The target was a cupin type-2 domain-containing protein from unclassified Alphaproteobacteria.

Target sequence: MRNKMMAAAAAAMVIAAGTALAQSGGVMAVSQGPNTQTYDIPPDSKPQTVIITTRAFKPGESASPHIHHGVELAEVISGTVEVYRKGQKPEIVKAGGSFLIPREAPHDARNIGTDDVQLAVTLVIDKGTAPRTPVDAAQLK

Starting nanobody, numbered sequentially along the chain: EVQLVESGGGVVQPGGSLRLSCVASRIDPRQSDIAWYRQTPGNQRDWLATIFDNGVTTYADSVKGRFTVSRDNAKNTVYLQMNSLRPEDTALYYCRDDDPDYWGQGTLVTVSS

Here is the predicted structure of the unmutated complex.
Amino acid sequence: MRNKMMAAAAAAMVIAAGTALAQSGGVMAVSQGPNTQTYDIPPDSKPQTVIITTRAFKPGESASPHIHHGVELAEVISGTVEVYRKGQKPEIVKAGGSFLIPREAPHDARNIGTDDVQLAVTLVIDKGTAPRTPVDAAQLK
Amino acid sequence: EVQLVESGGGVVQPGGSLRLSCVASRIDPRQSDIAWYRQTPGNQRDWLATIFDNGVTTYADSVKGRFTVSRDNAKNTVYLQMNSLRPEDTALYYCRDDDPDYWGQGTLVTVSS
């Protein structure tokens, strides 16, 4: 009575392609799969403005270092972008992927591919504040 | 590298209007998002308005309803239409893109009776 059993339970790893990141400002990012990503955003007591826009980068171009007075949600429509955050390895995000930038977090993004990058960008920022605030590149180090 | 040149400043009475222009000085088509700022002596530059490459606009509360930003891509020009001007709108006005180190000379707007 010892030969038995062979329950072939494949332990499927459910780890989606997304990444949970520790961010300044207390935002936790969680992705659930290749076409669905979810993120938790801390509550905010100030009125917010939602801006839905696009960004395009030719090969080698970057957004330049900056912050937002709120969160940035970005989806890569086409191409490959490399995202830089202070104190972290660059994150490579391909078409169909997404990333979140927490409130006040210094960051940059660069097209590392040979094709144009197109991003769908949603900003949820404090009402009446600039959509982008440039910062010195040293803040990304 | 893109350089942006502001023009259209001048002296105007309270309640008057001016239109500022922001012209790209290079042929590079990288101008996607353009923002207007203003600065008074001894103060930081204040953000006023942004126009995105898709034509969406957003404004600081202090100018919403009085200022309108628009874009003419054929001329590589962004405009700031300033209506119902007040003495507190007296400032040096700048436009800029994604280059964090570039602040041109600006164009001076003086609102006085």

All structures and outcomes reflect a computer model's predictions for the interface, not laboratory measurements.

The first step was p.Asn54Thr in binder CDR2, where asparagine hydrogen-bonded to target Thr53. All told, the variant was predicted to bind about as well as the starting design, which remained the baseline. Threonine kept the hydrogen bond, suggesting that either small polar side chain could serve.

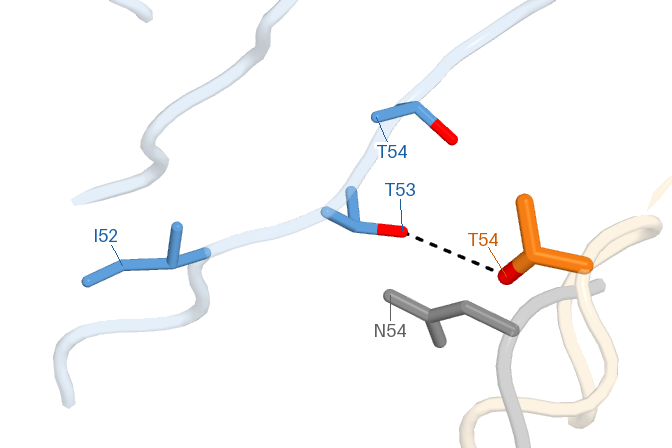
Binder edit p.Asn54Thr near target Ile52, Thr53 and Thr54, with the old side chain gray, the new one orange and target residues blue. These views use one predicted model apiece and draw its polar contacts as dashes; the text follows the consensus of the predictions, so the two can differ.

In CDR3, p.Asp98Glu lengthened a side chain that formed salt bridges with target Arg55 and Arg132; the residue also made a backbone hydrogen bond to target Ser64. The edit left predicted binding essentially as it was and was not retained. Glu98 made only a backbone hydrogen bond to target Arg132, but binder Asp99 gained a salt bridge with target Arg55, possibly compensating.

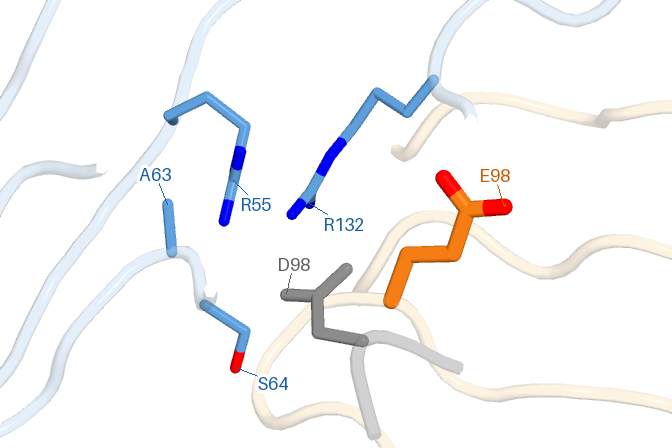
Edit p.Asp98Glu with target Arg55, Ala63, Ser64 and Arg132.

The CDR2 edit p.Phe52Lys replaced a ring that rested against target Ile51, Thr53 and Pro131. In simulations of the complex, the variant bound far less favorably than the baseline. It could not be placed reliably on the target, probably because a flexible, charged side chain suited this largely nonpolar patch poorly.

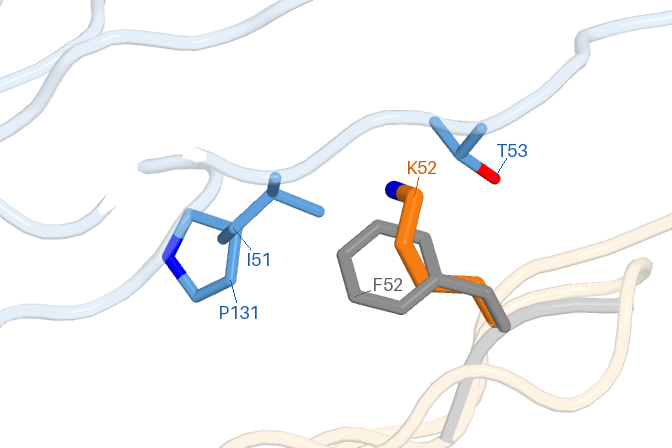
The p.Phe52Lys variant laid onto the earlier pose, with target Ile51, Thr53 and Pro131.

Next, p.Tyr59Gly removed a CDR2 side chain at a position that only grazed target Gly128. Relative to the baseline, predicted binding was about unchanged, and the edit was set aside. Glycine kept the marginal contact, so the tyrosine ring apparently contributed little, although binder Phe52 lost its packing against target Thr53.

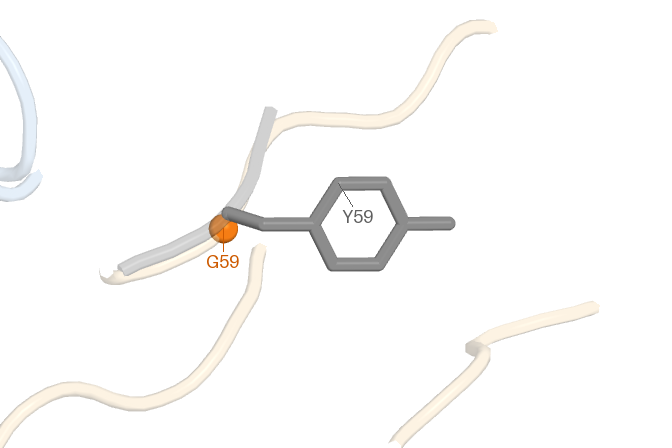
Edit p.Tyr59Gly, with no target residue close enough to be drawn.

With p.Phe52His, a smaller, polar ring replaced the one contacting target Ile51, Thr53 and Pro131. The model suggested much lower affinity than before. Again no reliable binding arrangement emerged, implying that the patch needed a hydrophobic partner and that a ring alone was insufficient.

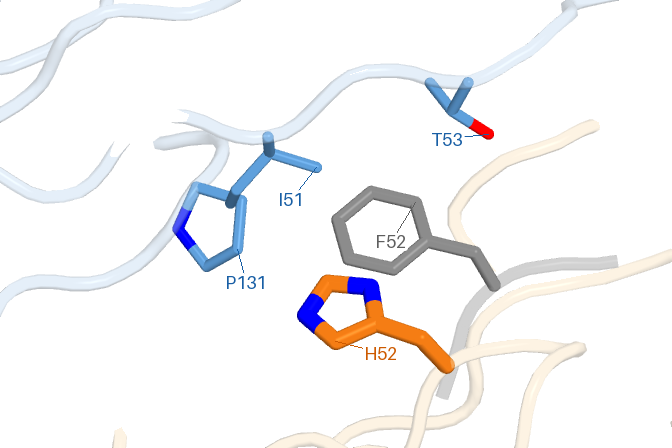
Edit p.Phe52His with target Ile51, Thr53 and Pro131.

The CDR3 edit p.Arg96Lys replaced an arginine that made only faint contact with target Pro134. Overall, the variant was predicted to bind more strongly, and it became the baseline. Lys96 packed against that proline, and binder Asp101 gained a salt bridge with target Arg132. These gains may have outweighed two new like-charge approaches, binder Lys96 to target Arg132 and binder Lys64 to target Lys127.

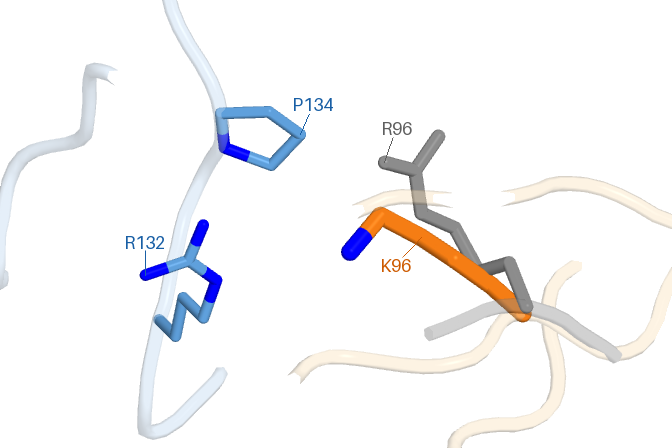
Edit p.Arg96Lys with target Arg132 and Pro134.

In this baseline, binder Asp98 lay against target Arg132 and hydrogen-bonded to it through the backbone; p.Asp98Tyr substituted a neutral aromatic residue. The edit reduced predicted binding. Tyrosine still packed on that arginine, but the backbone bond shifted to target Arg55. The binder also lost the Asp101 salt bridge and the Thr58 contact with target Pro131. Added bulk and lost negative charge were both plausible causes.

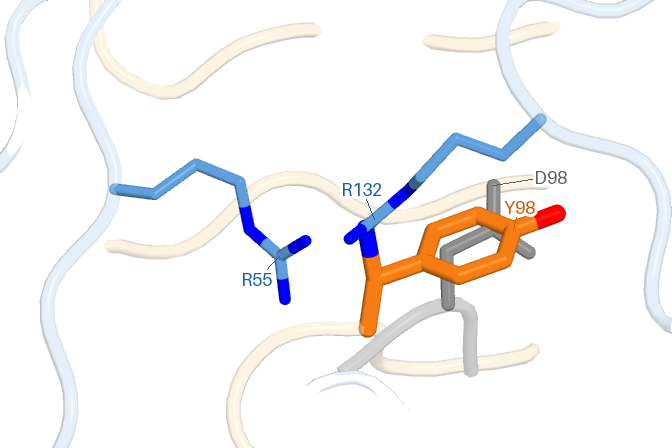
Edit p.Asp98Tyr with target Arg55 and Arg132.

The following step, p.Asp98Ile, put a branched hydrocarbon in place of the same aspartate beside target Arg132. The modelled variant bound less favorably than the baseline. Isoleucine preserved the packing but not the backbone hydrogen bond. Since glutamate had been tolerated earlier, this arginine-rich surface appeared to prefer an acidic residue.

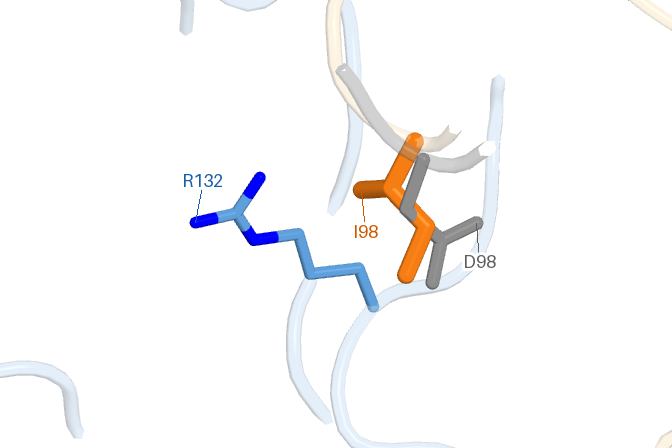
Edit p.Asp98Ile with target Arg132.

In CDR2, p.Thr58Phe enlarged a residue that packed against target Pro131. Predicted binding improved, and the edit joined p.Arg96Lys in the baseline. Phenylalanine kept the proline contact and also reached target Ile51, probably burying more nonpolar surface. The like-charge approach between binder Lys64 and target Lys127 also disappeared.

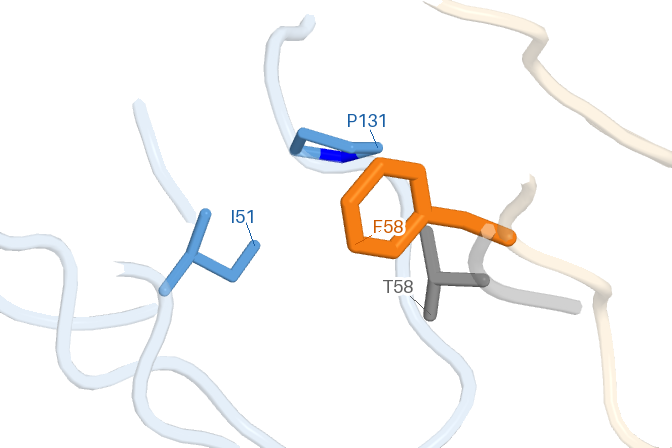
Edit p.Thr58Phe with target Ile51 and Pro131.

The edit p.Pro100Gly replaced a rigid CDR3 residue that by then only brushed target Ser64. The model indicated higher affinity than before, and the edit was carried forward. Glycine's own contact was equally marginal, but binder Asp33 and Asp99 gained salt bridges with target Arg132. Binder Asp98 traded packing on that arginine for a backbone hydrogen bond, and binder Lys96 no longer sat close to its charge. A more flexible loop may have let the acidic groups gather around it.

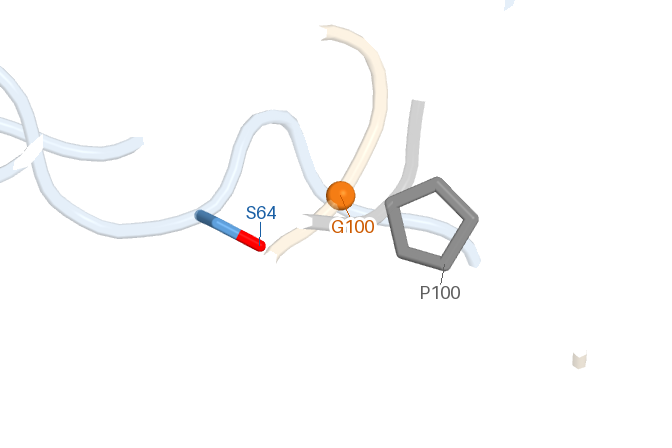
Edit p.Pro100Gly with target Ser64, the old binder laid onto the new pose.

With p.Phe52Met, a flexible hydrophobic chain replaced the ring lying on target Ile51, Thr53 and Pro131. On the whole, the variant was predicted to bind more weakly. Methionine packed only against target Thr53, and binder Asp33 and Asp99 lost their salt bridges with target Arg132. Hydrophobicity alone apparently could not replace the ring's broad face.

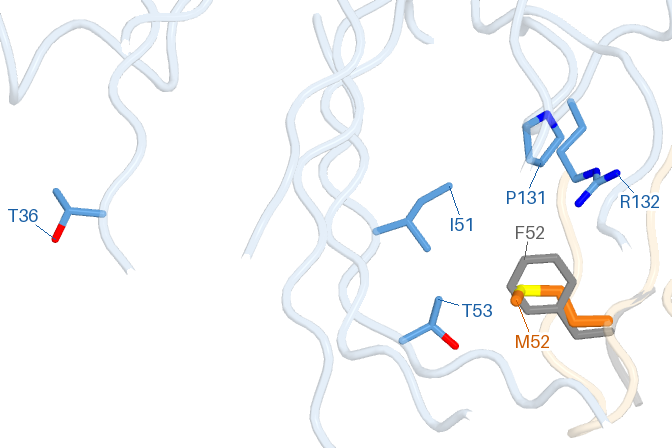
Edit p.Phe52Met with nearby target residues including Ile51, Thr53, Pro131 and Arg132.

Next, p.Phe52Leu offered those same three target residues a branched aliphatic side chain instead of the ring. Its computed effect was to reduce binding. Leucine made only slight contact with target Thr53. The substitutions at this position together suggested a need for both nonpolar character and a broad, flat shape.

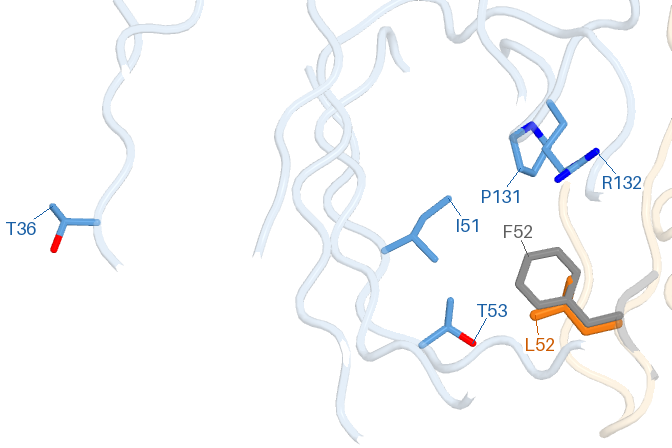
Edit p.Phe52Leu with nearby target residues including Ile51, Thr53, Pro131 and Arg132.

The edit p.Thr57Asp introduced a charge at a CDR2 position with no persistent target contact. In simulations, the variant bound about as favorably as the baseline, which was kept. Aspartate likewise found no steady partner, so added negative charge seemed to offer little away from the target's arginines.

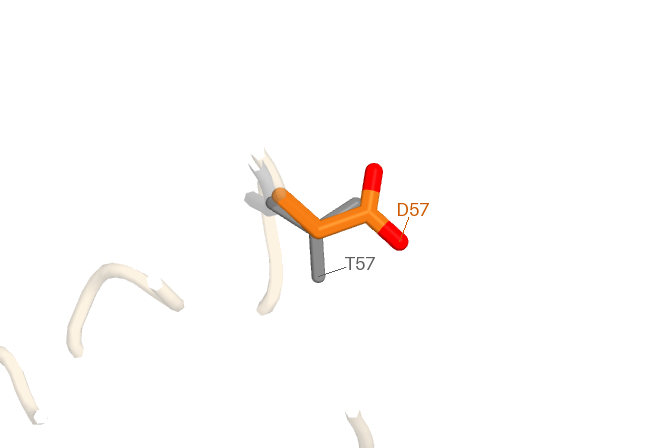
Edit p.Thr57Asp, with no target residue close enough to be drawn.

In CDR3, p.Lys96Val shortened and neutralized the side chain lying against target Pro134. Relative to the baseline, predicted binding deteriorated. Valine made no lasting target contact, probably for lack of reach. Binder Asp101 packed on the proline instead and binder Asp98 on target Arg132, but the binder's Asp33 salt bridge was lost.

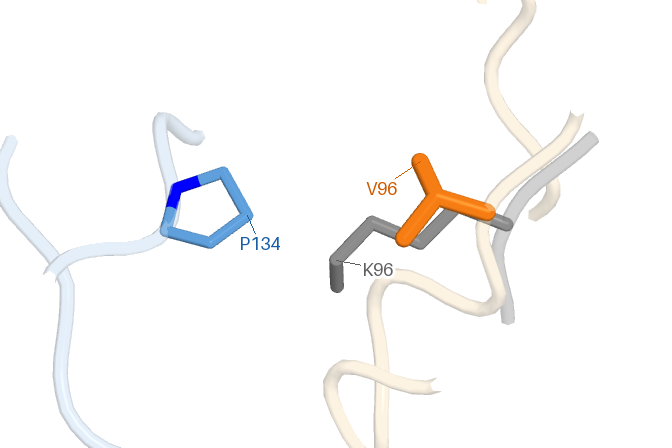
Edit p.Lys96Val with target Pro134.

The CDR2 edit p.Thr50Tyr placed a large ring where threonine touched target Pro131. The model put affinity far lower than before. Tyrosine kept that contact and added a hydrogen bond to target Arg132, but binder Phe52 came off the proline and binder Asp99 exchanged its salt bridge with that arginine for a backbone bond to target Arg55. The ring probably crowded an already filled site, at a cost the new bonds could not offset.

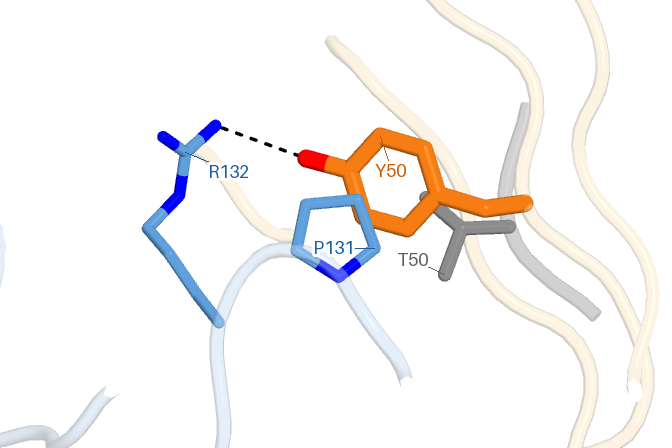
Edit p.Thr50Tyr with target Pro131 and Arg132.

With p.Phe58Met, a flexible chain replaced the ring covering target Ile51 and Pro131. Altogether, weaker binding was predicted for the variant. Methionine kept both contacts, so the local packing did not clearly explain the result. A rigid ring may have seated the binder better, since binder Asp99 again swapped its salt bridge with target Arg132 for a backbone bond to target Arg55.

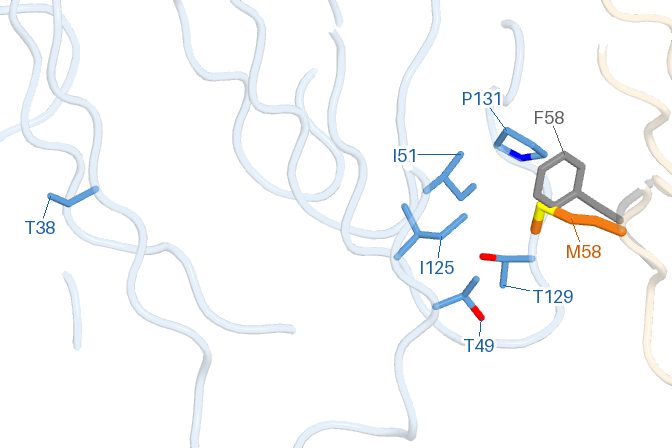
Edit p.Phe58Met with nearby target residues including Thr49, Ile51, Thr129 and Pro131.

In CDR1, p.Asp33Trp replaced an aspartate that formed a salt bridge with target Arg132. The edit lowered predicted binding. Tryptophan packed against target Thr53, Arg55 and Arg132, but binder Asp99 also lost its salt bridge with Arg132, and binder Lys96 again lay near that positive charge. Charge pairing seemed to matter more here than added contact area.

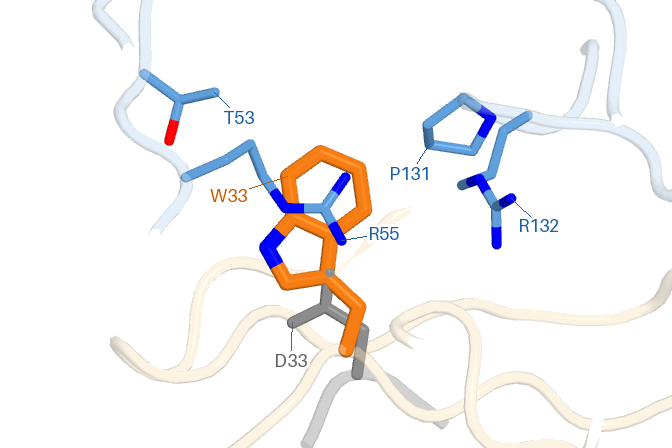
Edit p.Asp33Trp with target Thr53, Arg55, Pro131 and Arg132.

The edit p.Lys96Ser substituted a small polar residue for the lysine packed against target Pro134. In the modelled complex, the variant bound less favorably than the baseline. Serine, like valine, appeared too short to hold a target contact. Binder Thr50 lost its packing on target Pro131 and binder Asp98 its backbone bond to target Arg132, and new CDR3 contacts, including those with target Ala63 and Ser64, apparently did not compensate.

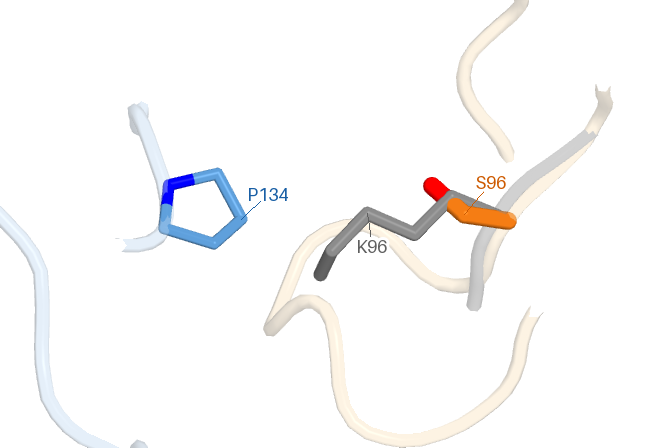
Edit p.Lys96Ser with target Pro134.

The best design overall carried p.Thr58Phe + p.Arg96Lys + p.Pro100Gly. It was predicted to bind far better than the starting nanobody, although its modelled interface was only moderately confident.

Final sequence: EVQLVESGGGVVQPGGSLRLSCVASRIDPRQSDIAWYRQTPGNQRDWLATIFDNGVTFYADSVKGRFTVSRDNAKNTVYLQMNSLRPEDTALYYCKDDDGDYWGQGTLVTVSS

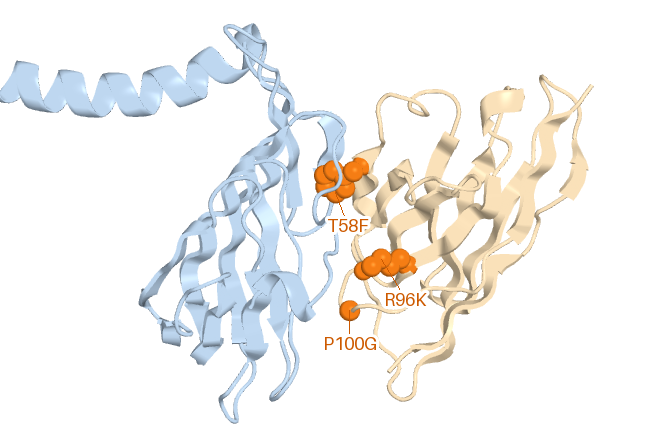
The whole final complex, with the target pale blue, the binder pale orange and side chains differing from the start as orange spheres.

The predictions favored a binder that combined nonpolar packing around target Pro131 with negative charge around target Arg132. Framework Trp47 of the binder covered the target loop from Gly128 to Pro131, while binder Phe52 and Phe58 bridged that proline and target Ile51 on a strand. Phenylalanine was preferred at both positions, with compact Thr50 alongside. Binder Asp33, Asp98 and Asp99 formed salt bridges with target Arg132, Asp99 also paired with target Arg55, and binder Arg30 paired with target Glu61, a contact no edit tested. Lysine at binder position 96 reached target Pro134, and glycine at 100 appeared to help the acidic loop settle.

The predictions disfavored polar or aliphatic replacements for binder Phe52, a bulky ring at 50, short side chains at 96, and hydrophobic residues in place of the aspartates at 33 and 98. The edits tried at binder positions 54, 57 and 59 made little predicted difference.